# Shaping a nanobody against a GIY-YIG nuclease family protein

The starting design is a 126-residue nanobody, modelled with its CDR2 loop against the helices of a GIY-YIG nuclease family protein and its CDR3 loop reaching across a neighbouring strand. Every structure and binding effect described here is computed, and none is measured.

Target sequence: MPIYFTYLLECSDGSYYAGWTSDPDRRLAEHRRGQGSRYTRSRRPLRLVYTAPYATRSEAMKAERALKRLSHAQKRSLAETQELNS

Starting binder: QVQLVESGGGLVQAGGSLRLSCAASGRTSRIETIGWFRQAPGKEREIVGAIHLMLGVTYYADSVRGRVTISRDYAQNTVYLQMNSLKPEDTAVYYCAALLAGANRFYYVEGNYDYWGQGTQVTVSS

Predicted structure:
């Protein structure tokens, strides 16, 4: 069954980029090659710091919109509480 | 550890409304999502809906289409399930459950939830 993700990407300037994807590893690689978004092309993406899975594209998009509304501090808090090293 | 206590269940006539409460205590800062589940007699437990506490985003099962709303009260550390236009087929034991942050786990899979309440009975008579 297809799986969709929302994610936060930490950039070299300390900012966070929020997005959704069906494949976080492929998407990170695209961002690092400058093929991800206009925003991240100028900010050198470093790593994924948050991901969350969803069963549908619509759910991932809804969660992405909510994620984008968070403050920088809230995004950092969300990233810090997630275990990405598993 | 986290403790969850449901309340607000009872007997209600078809077409009526009922609000269930899920009071959380203990190490609640680790909770990412509160889910509501129900188990009707002779059936598998199924998700009703969920709320992501940081994002405020809610999700609802198709079976309760347009009839339920999940909300929270930050001051009381409580999540509510408002059920309207109740039908006899809504008769079930209702559970709330907590999914902890950091696991990248699906909110709709009951096996991913770390803590569970004991349940509250909702009976809808025709």
């Amino acid at each position: 069954m297809p799986i969709y993700f929302t994610y936060l990407l930490e950039c070299s300037d300390g900012s966070y980029y929020a997005g959704w994807t069906s494949d976080p590893d492929r998407r990170l690689a695209e961002h690092r090659r400058g093929q991800g978004s206009r925003y991240t092309r100028s900010r050198r993406p470093l790593r994924l710091v948050y991901t969350a899975p969803y069963a549908t594209r619509s759910e991932a998009m809804k969660a992405e919109r909510a994620l984008k509304r968070l403050s920088h501090a809230q995004k950092r808090s969300l990233a810090e509480t997630q275990e990405l090293n598993s | 550890q986290v403790q969850l206590v449901e309340s607000g269940g009872g007997l209600v006539q078809a077409g009526g409304s009922l609000r269930l409460s899920c009071a959380a205590s203990g190490r609640t800062s680790r909770i990412e999502t509160i889910g509501w589940f129900r188990q009707a007699p002779g059936k598998e437990r199924e998700i009703v809906g969920a709320i992501h506490l940081m994002l405020g985003v809610t999700y609802y099962a198709d079976s309760v289409r347009g009839r339920v709303t999940i909300s929270r009260d930050y001051a009381q550390n409580t999540v509510y399930l408002q059920m309207n236009s109740l039908k006899p087929e809504d008769t079930a034991v209702y559970y709330c459950a907590a999914l902890l942050a950091g696991a990248n786990r699906f909110y709709y899979v009951e096996g991913n939830y770390d803590y569970w309440g004991q349940g509250t009975q909702v009976t809808v008579s025709s």

Numbering is sequential along each chain and follows no antibody scheme. In CDR2, M54 and L55 meet a greasy target patch of A66, L67, L70 and L78, while Y59 lies against target Y54 and E59. In CDR3, N104 hydrogen-bonds to target T51, F106 covers target I3, P53 and Y54, and Y107 hydrogen-bonds to target E59.

Mutations always refer to the binder. Each candidate is compared with the parent sequence, the best design up to that point.

## CDR2 and CDR3 across the helices and strand

Introducing L55I and Y59D in CDR2 is predicted to lower binding sharply. The candidate has no reliable pose, so its contacts cannot be read. Isoleucine may fit the greasy patch differently, and aspartate would put a negative charge beside target E59.

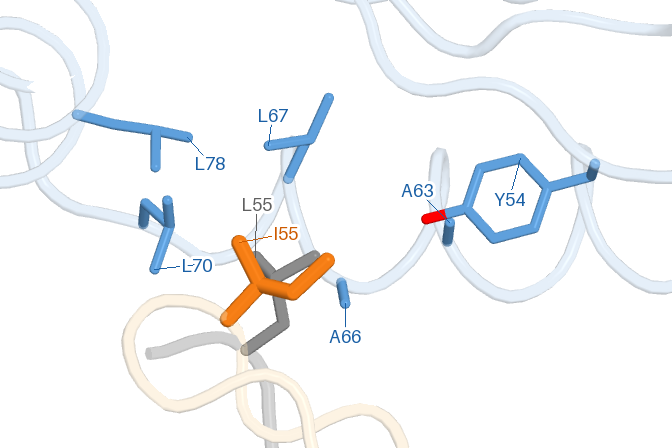
L55I near target A66, L67 and L70, with the old side chain gray, the new one orange and target residues blue. These views use one predicted model apiece and draw its polar contacts as dashes; the text goes by what most predictions agree on, which may be fewer bonds.

With M54Y and Y107R in place, the binder is predicted to fall far short of the parent sequence. Its placement is again uncertain. A bulky ring replaces the flexible methionine beside target L78, and the ring against target Y54 is removed; either could be costly.

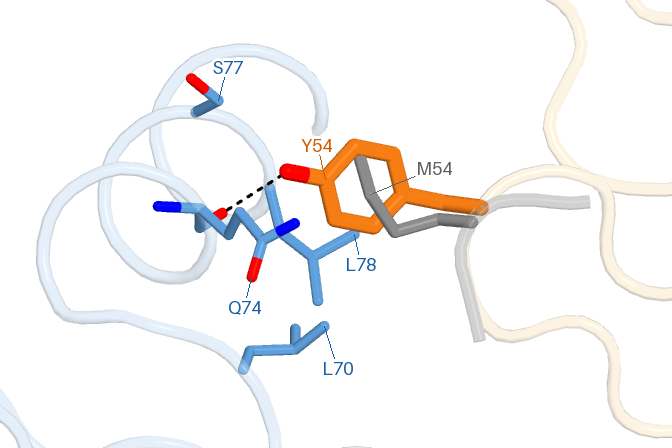
M54Y near target L70, Q74 and L78.

Adding L55Y, T58W and N104L should make binding much weaker. No dependable complex emerges. The larger CDR2 residues may crowd the helices, and leucine cannot supply the side-chain hydrogen bond that asparagine can offer target T51.

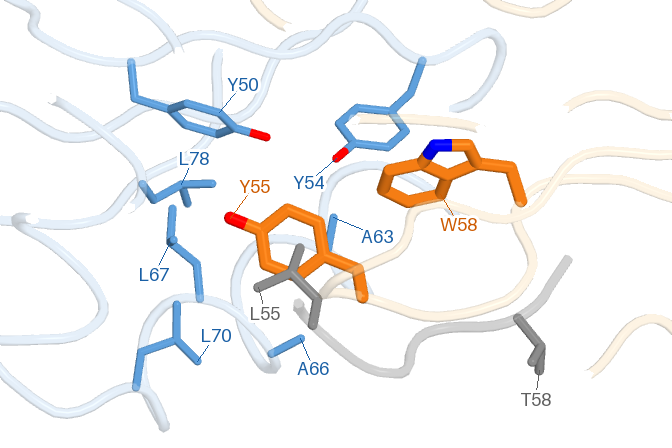
L55Y and T58W near target Y54, A63 and L67.

Introducing M54I, G102N and Y107P is expected to lower binding. With the pose unresolved, the cause is unclear, though proline lacks both the ring and the hydroxyl that Y107 presents to target Y54 and E59.

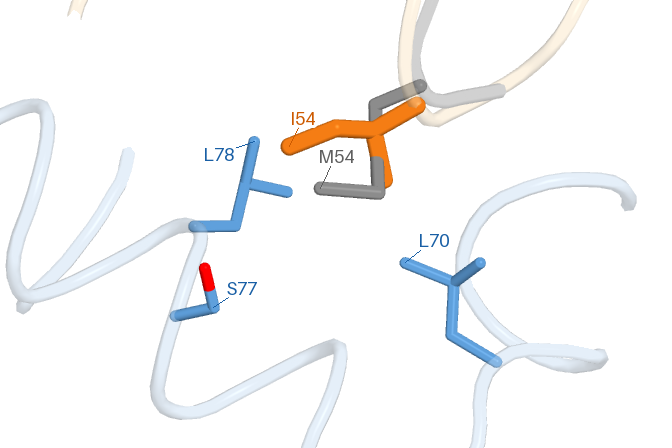
M54I near target L70, S77 and L78.

With L55V, G102T and N104L, the binder underperforms the parent sequence in the prediction. The shorter valine still reaches target A66 but loses L67 and L70. T102 only grazes target Q82, and L104 gives up the bond to target T51. A new backbone hydrogen bond between binder R30 and target N85 apparently cannot compensate.

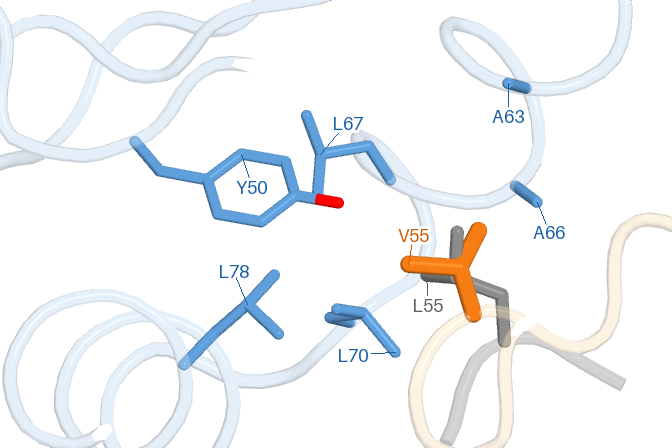
L55V near target A66, L67 and L70.

## CDR3 and the two ends of the target chain

Adding F106Y should leave binding about the same. Tyrosine keeps contact with target P53 but loses I3 and Y54, while binder M54 picks up target L70. The extra hydroxyl seems to offer no net benefit on this largely nonpolar surface.

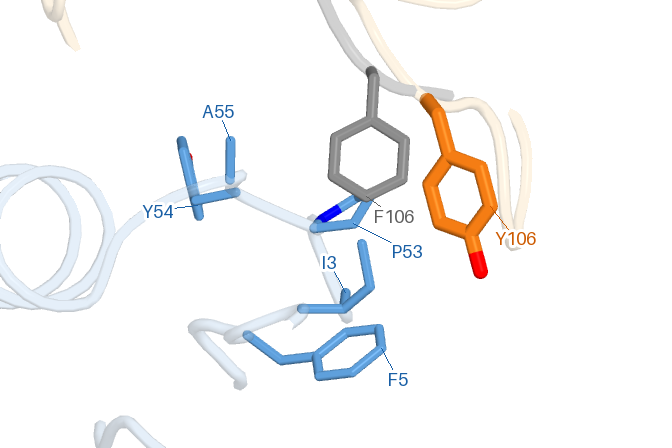
F106Y near target I3, P53 and Y54.

Introducing L100R is predicted to raise binding. The leucine has no lasting partner, whereas the longer, polar arginine reaches target N85. Binder R30 also meets N85, and binder M54 gains target L70 and Q74. Recruiting an idle position plausibly steadies the wider interface. L100R is carried forward.

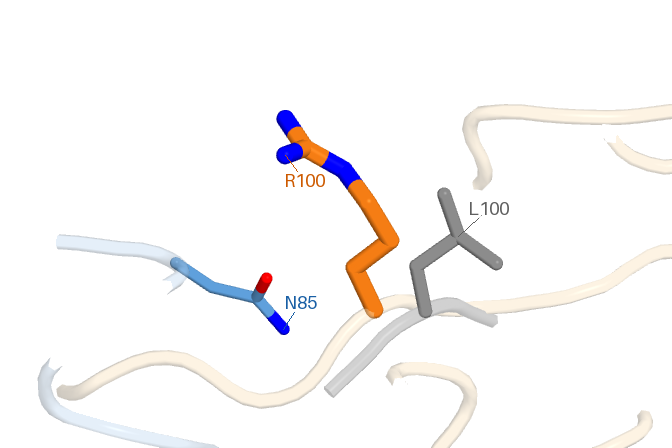
L100R beside target N85.

With F106H and Y107N, the binder is expected to underperform the new parent sequence by a wide margin. Histidine preserves the contacts with target I3 and P53, but asparagine loses hold of target E59. Elsewhere, contacts with target A63 and T51 appear, while binder M54 loses target Q74 and binder Y59 loses target Y54. Removing Y107 is the likelier cause, though it is not tested alone.

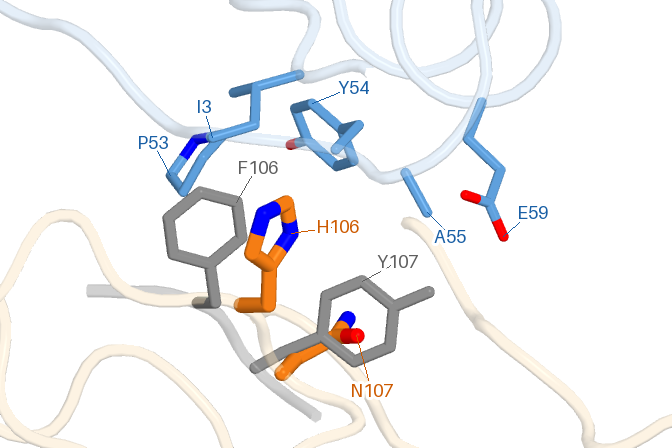
F106H and Y107N near target I3, P53 and E59.

## The helical face and the region around target Y50

Adding L55Y alone should make binding weaker. Tyrosine retains the leucine's partners, target A66, L67 and L70, and adds contact with A63 and a hydrogen bond to Y54. These contacts do not explain the decline; perhaps the site suits leucine's size and shape better.

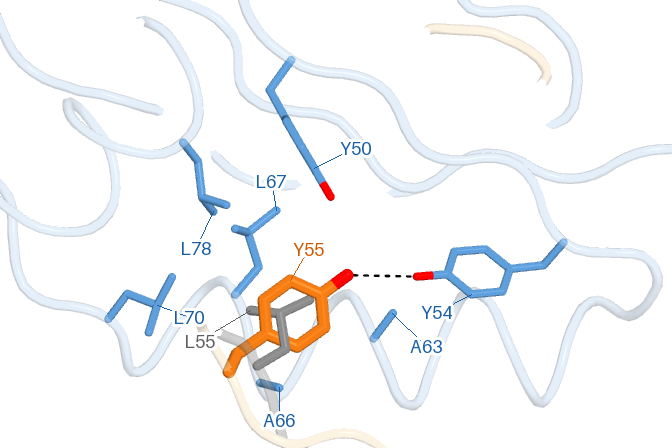
L55Y among target Y54, A63, A66, L67 and L70.

Introducing E32Q in CDR1 is predicted to leave binding essentially intact. Glutamate only brushes target Y50, and glutamine similarly skims Y50 and Q82. The negative charge therefore looks dispensable, and the parent sequence stays unchanged.

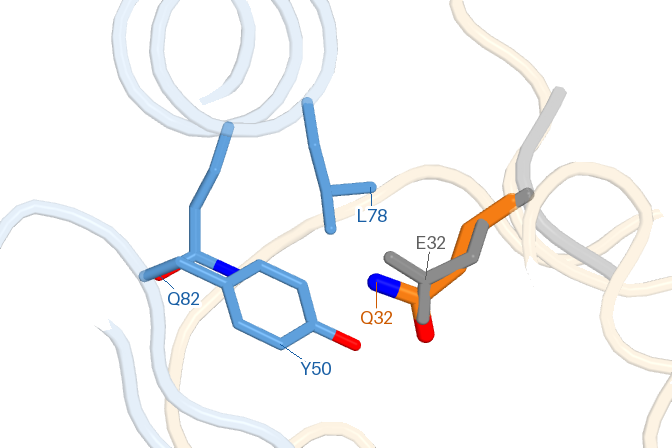
E32Q near target Y50 and Q82.

With M54L, L55G and Y59W, the binder falls far behind the parent sequence in the calculation. It cannot be placed with confidence. Glycine removes the side chain covering target A66, L67 and L70, a plausible cost, although the other mutations also alter contacting residues.

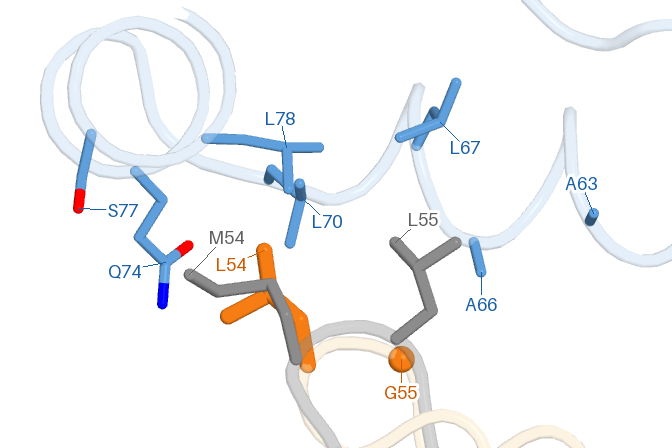
M54L and L55G near target A66, L67, L70 and L78.

Adding R30S, Y59N and A103P should make binding much tighter. S30 keeps the backbone hydrogen bond to target N85 despite shedding arginine's other contacts. N59 gives up target Y54, stays against E59 and hydrogen-bonds to K62, while binder Y107 settles against Y54. P103 turns a glancing contact with target Q82 into a firm one and may stiffen CDR3. Their contributions cannot be separated, and all three enter the parent sequence.

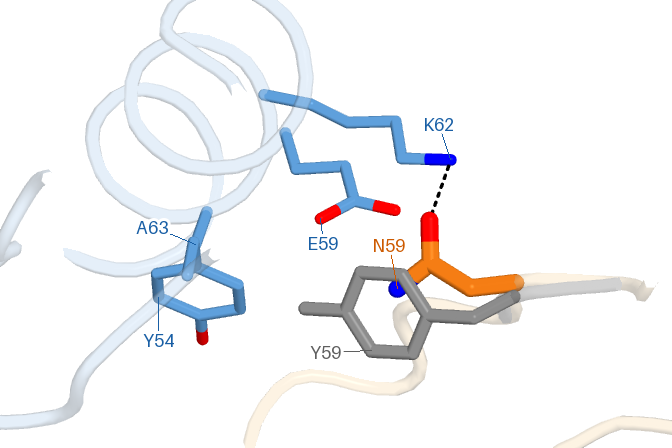
Y59N near target Y54, E59 and K62.

Introducing S29V, E32D and P103R is expected to leave binding roughly unchanged. Position 29 remains marginal beside target T81. In this parent sequence, E32 and H52 hydrogen-bond to target Y50, and both bonds disappear in the candidate, whose aspartate has less reach. R103 keeps target Q82 and bonds to the backbone of target L48, so gains may offset losses. These mutations are not kept.

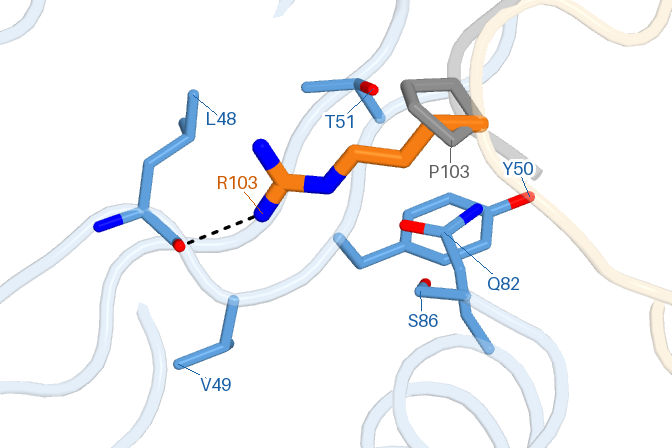
P103R near target L48 and Q82.

With M54I and N59Y, the binder is predicted to do far worse than the parent sequence. Isoleucine holds target L78 but lacks methionine's reach to L70 and Q74. The restored tyrosine regains target Y54 but forfeits the hydrogen bond to K62. Both losses could contribute.

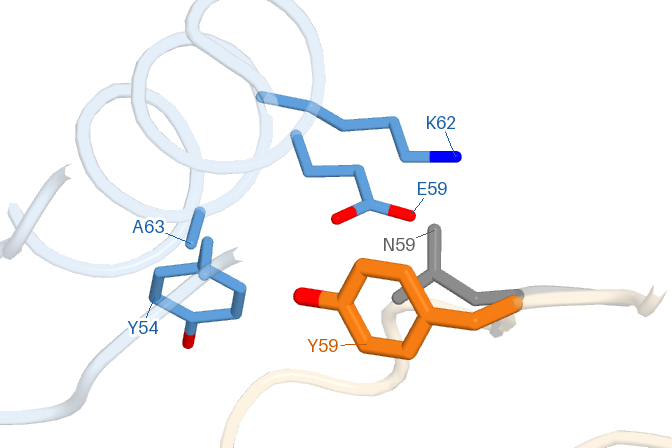
N59Y near target Y54, E59 and K62.

Adding E32W, H52L and P103L should weaken binding greatly. Tryptophan spreads over target Y50, L78, T81 and Q82, and L52 meets target Y54, but the hydrogen bonds to Y50 vanish. L103 leaves target Q82, binder S30 loses its bond to N85, and binder M54 loses L70 and Q74. The added bulk may displace the established contacts.

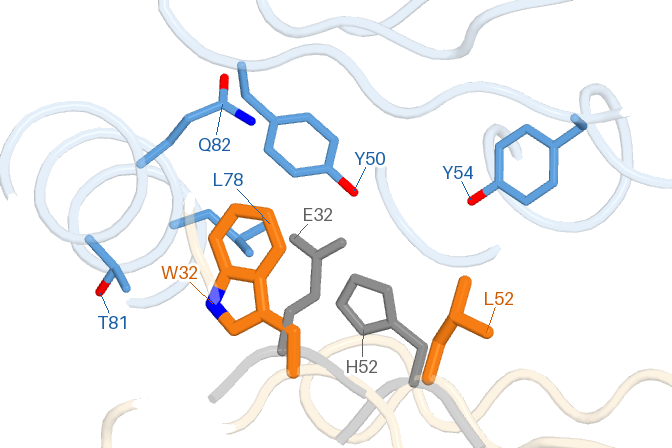
E32W and H52L near target Y50, Y54, L78 and Q82.

## The CDR3 flank and the nonpolar patches

Introducing V109I is predicted to leave binding about where it is. Neither side chain stays in contact with the target, so the extra carbon presumably has nothing to act on. Valine is retained.

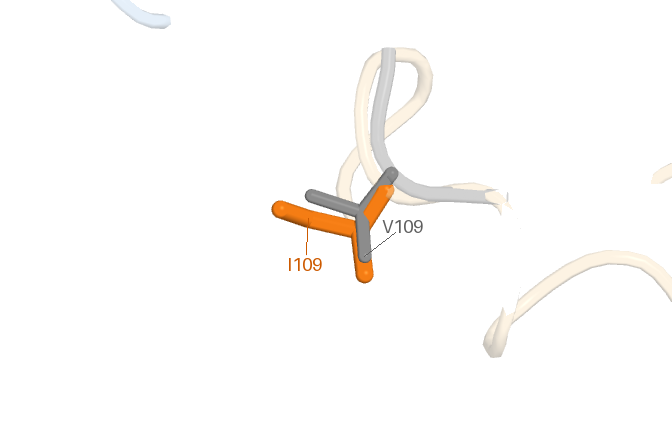
V109I, with no target residue close enough to draw.

With M54E, the binder underperforms the parent sequence in the model. Glutamate keeps target L78 but loses L70 and Q74, and binder E32 loses its bond to target Y50. A charge probably sits poorly among these leucines, and the similar retreat with isoleucine suggests that methionine's flexible reach matters too.

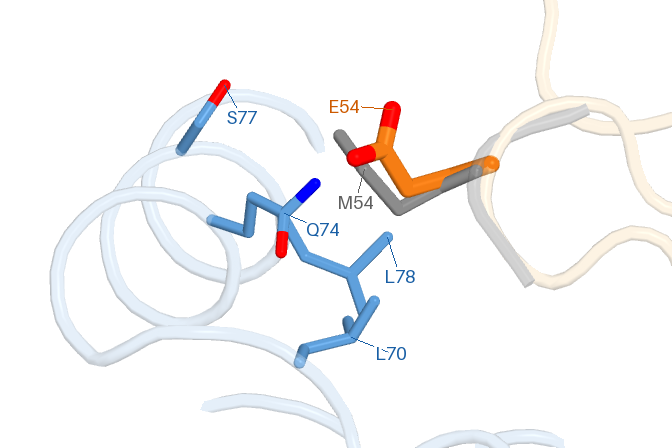
M54E near target L70, Q74 and L78.

Adding G102N and F106L should make binding tighter. N102 only skims target T51, P53 and Q82. L106 keeps target I3 and P53 and adds Y54, suggesting that this patch needs a nonpolar fit more than an aromatic ring. Neither mutation is tested alone, and both are carried forward.

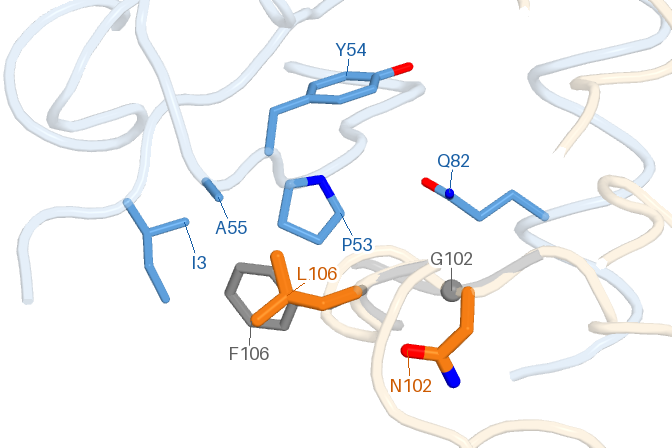
F106L and G102N near target I3, P53, Y54 and Q82.

Introducing S30D, N102D and L106D is predicted to lower binding drastically. The model finds no trustworthy arrangement. Burying aspartate against target I3, P53 and Y54 would probably be costly, though any of the new negative charges could contribute.

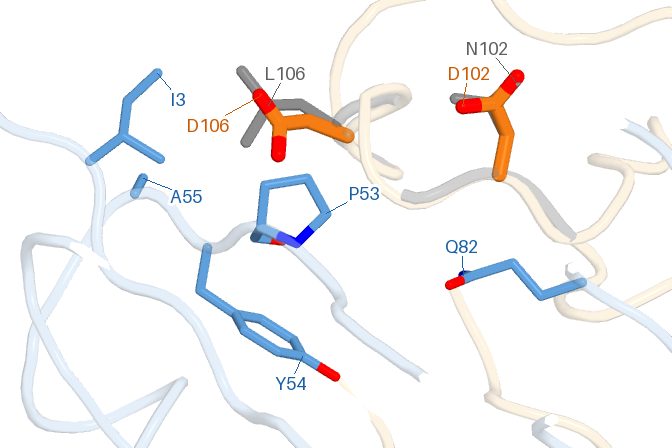
L106D and N102D laid onto the earlier design's pose, near target I3, P53, Y54 and Q82.

## The interface as a whole

The best design carries R30S, Y59N, L100R, G102N, A103P and F106L. It is predicted to bind far better than the starting design, with a confidently modelled interface.

Final binder: QVQLVESGGGLVQAGGSLRLSCAASGRTSSIETIGWFRQAPGKEREIVGAIHLMLGVTNYADSVRGRVTISRDYAQNTVYLQMNSLKPEDTAVYYCAALRANPNRLYYVEGNYDYWGQGTQVTVSS

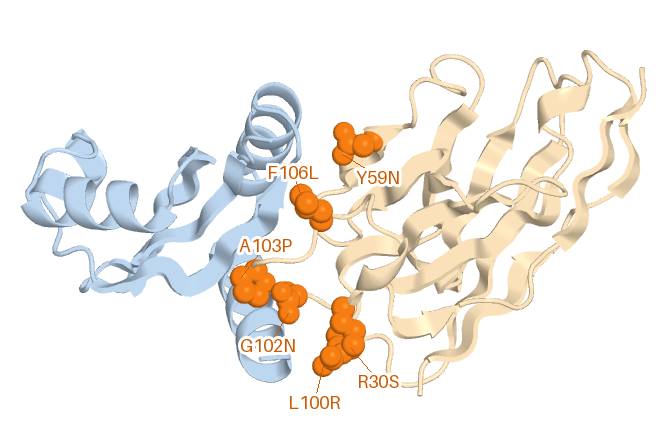
The final complex, with the target pale blue, the binder pale orange and side chains that differ from the start as orange spheres.

The predictions favor well-fitted nonpolar side chains at the centre: binder M54 reaching target L70, Q74 and L78, binder L55 against target A66, L67 and L70, and binder L106 over target I3, P53 and Y54. They also favor keeping binder Y107, which lies against target Y54 and hydrogen-bonds to E59.

Around these, the preferred residues are mostly polar. The compact N59 bonds to target K62, the long R100 bonds to target N85, and E32 and H52 bond to target Y50, although position 32 tolerates glutamine. The backbone of S30 also holds target N85, while P103 rests against target Q82 and bonds through its backbone to T51.

The predictions argue against negative charge on the nonpolar patches, shrinking or enlarging L55, replacing M54 or Y107, and trading the Y50 hydrogen bonds for bulk. Much of this evidence comes from combined mutations, so it is firmest for R100, M54 and L55, where single changes shift the predicted binding.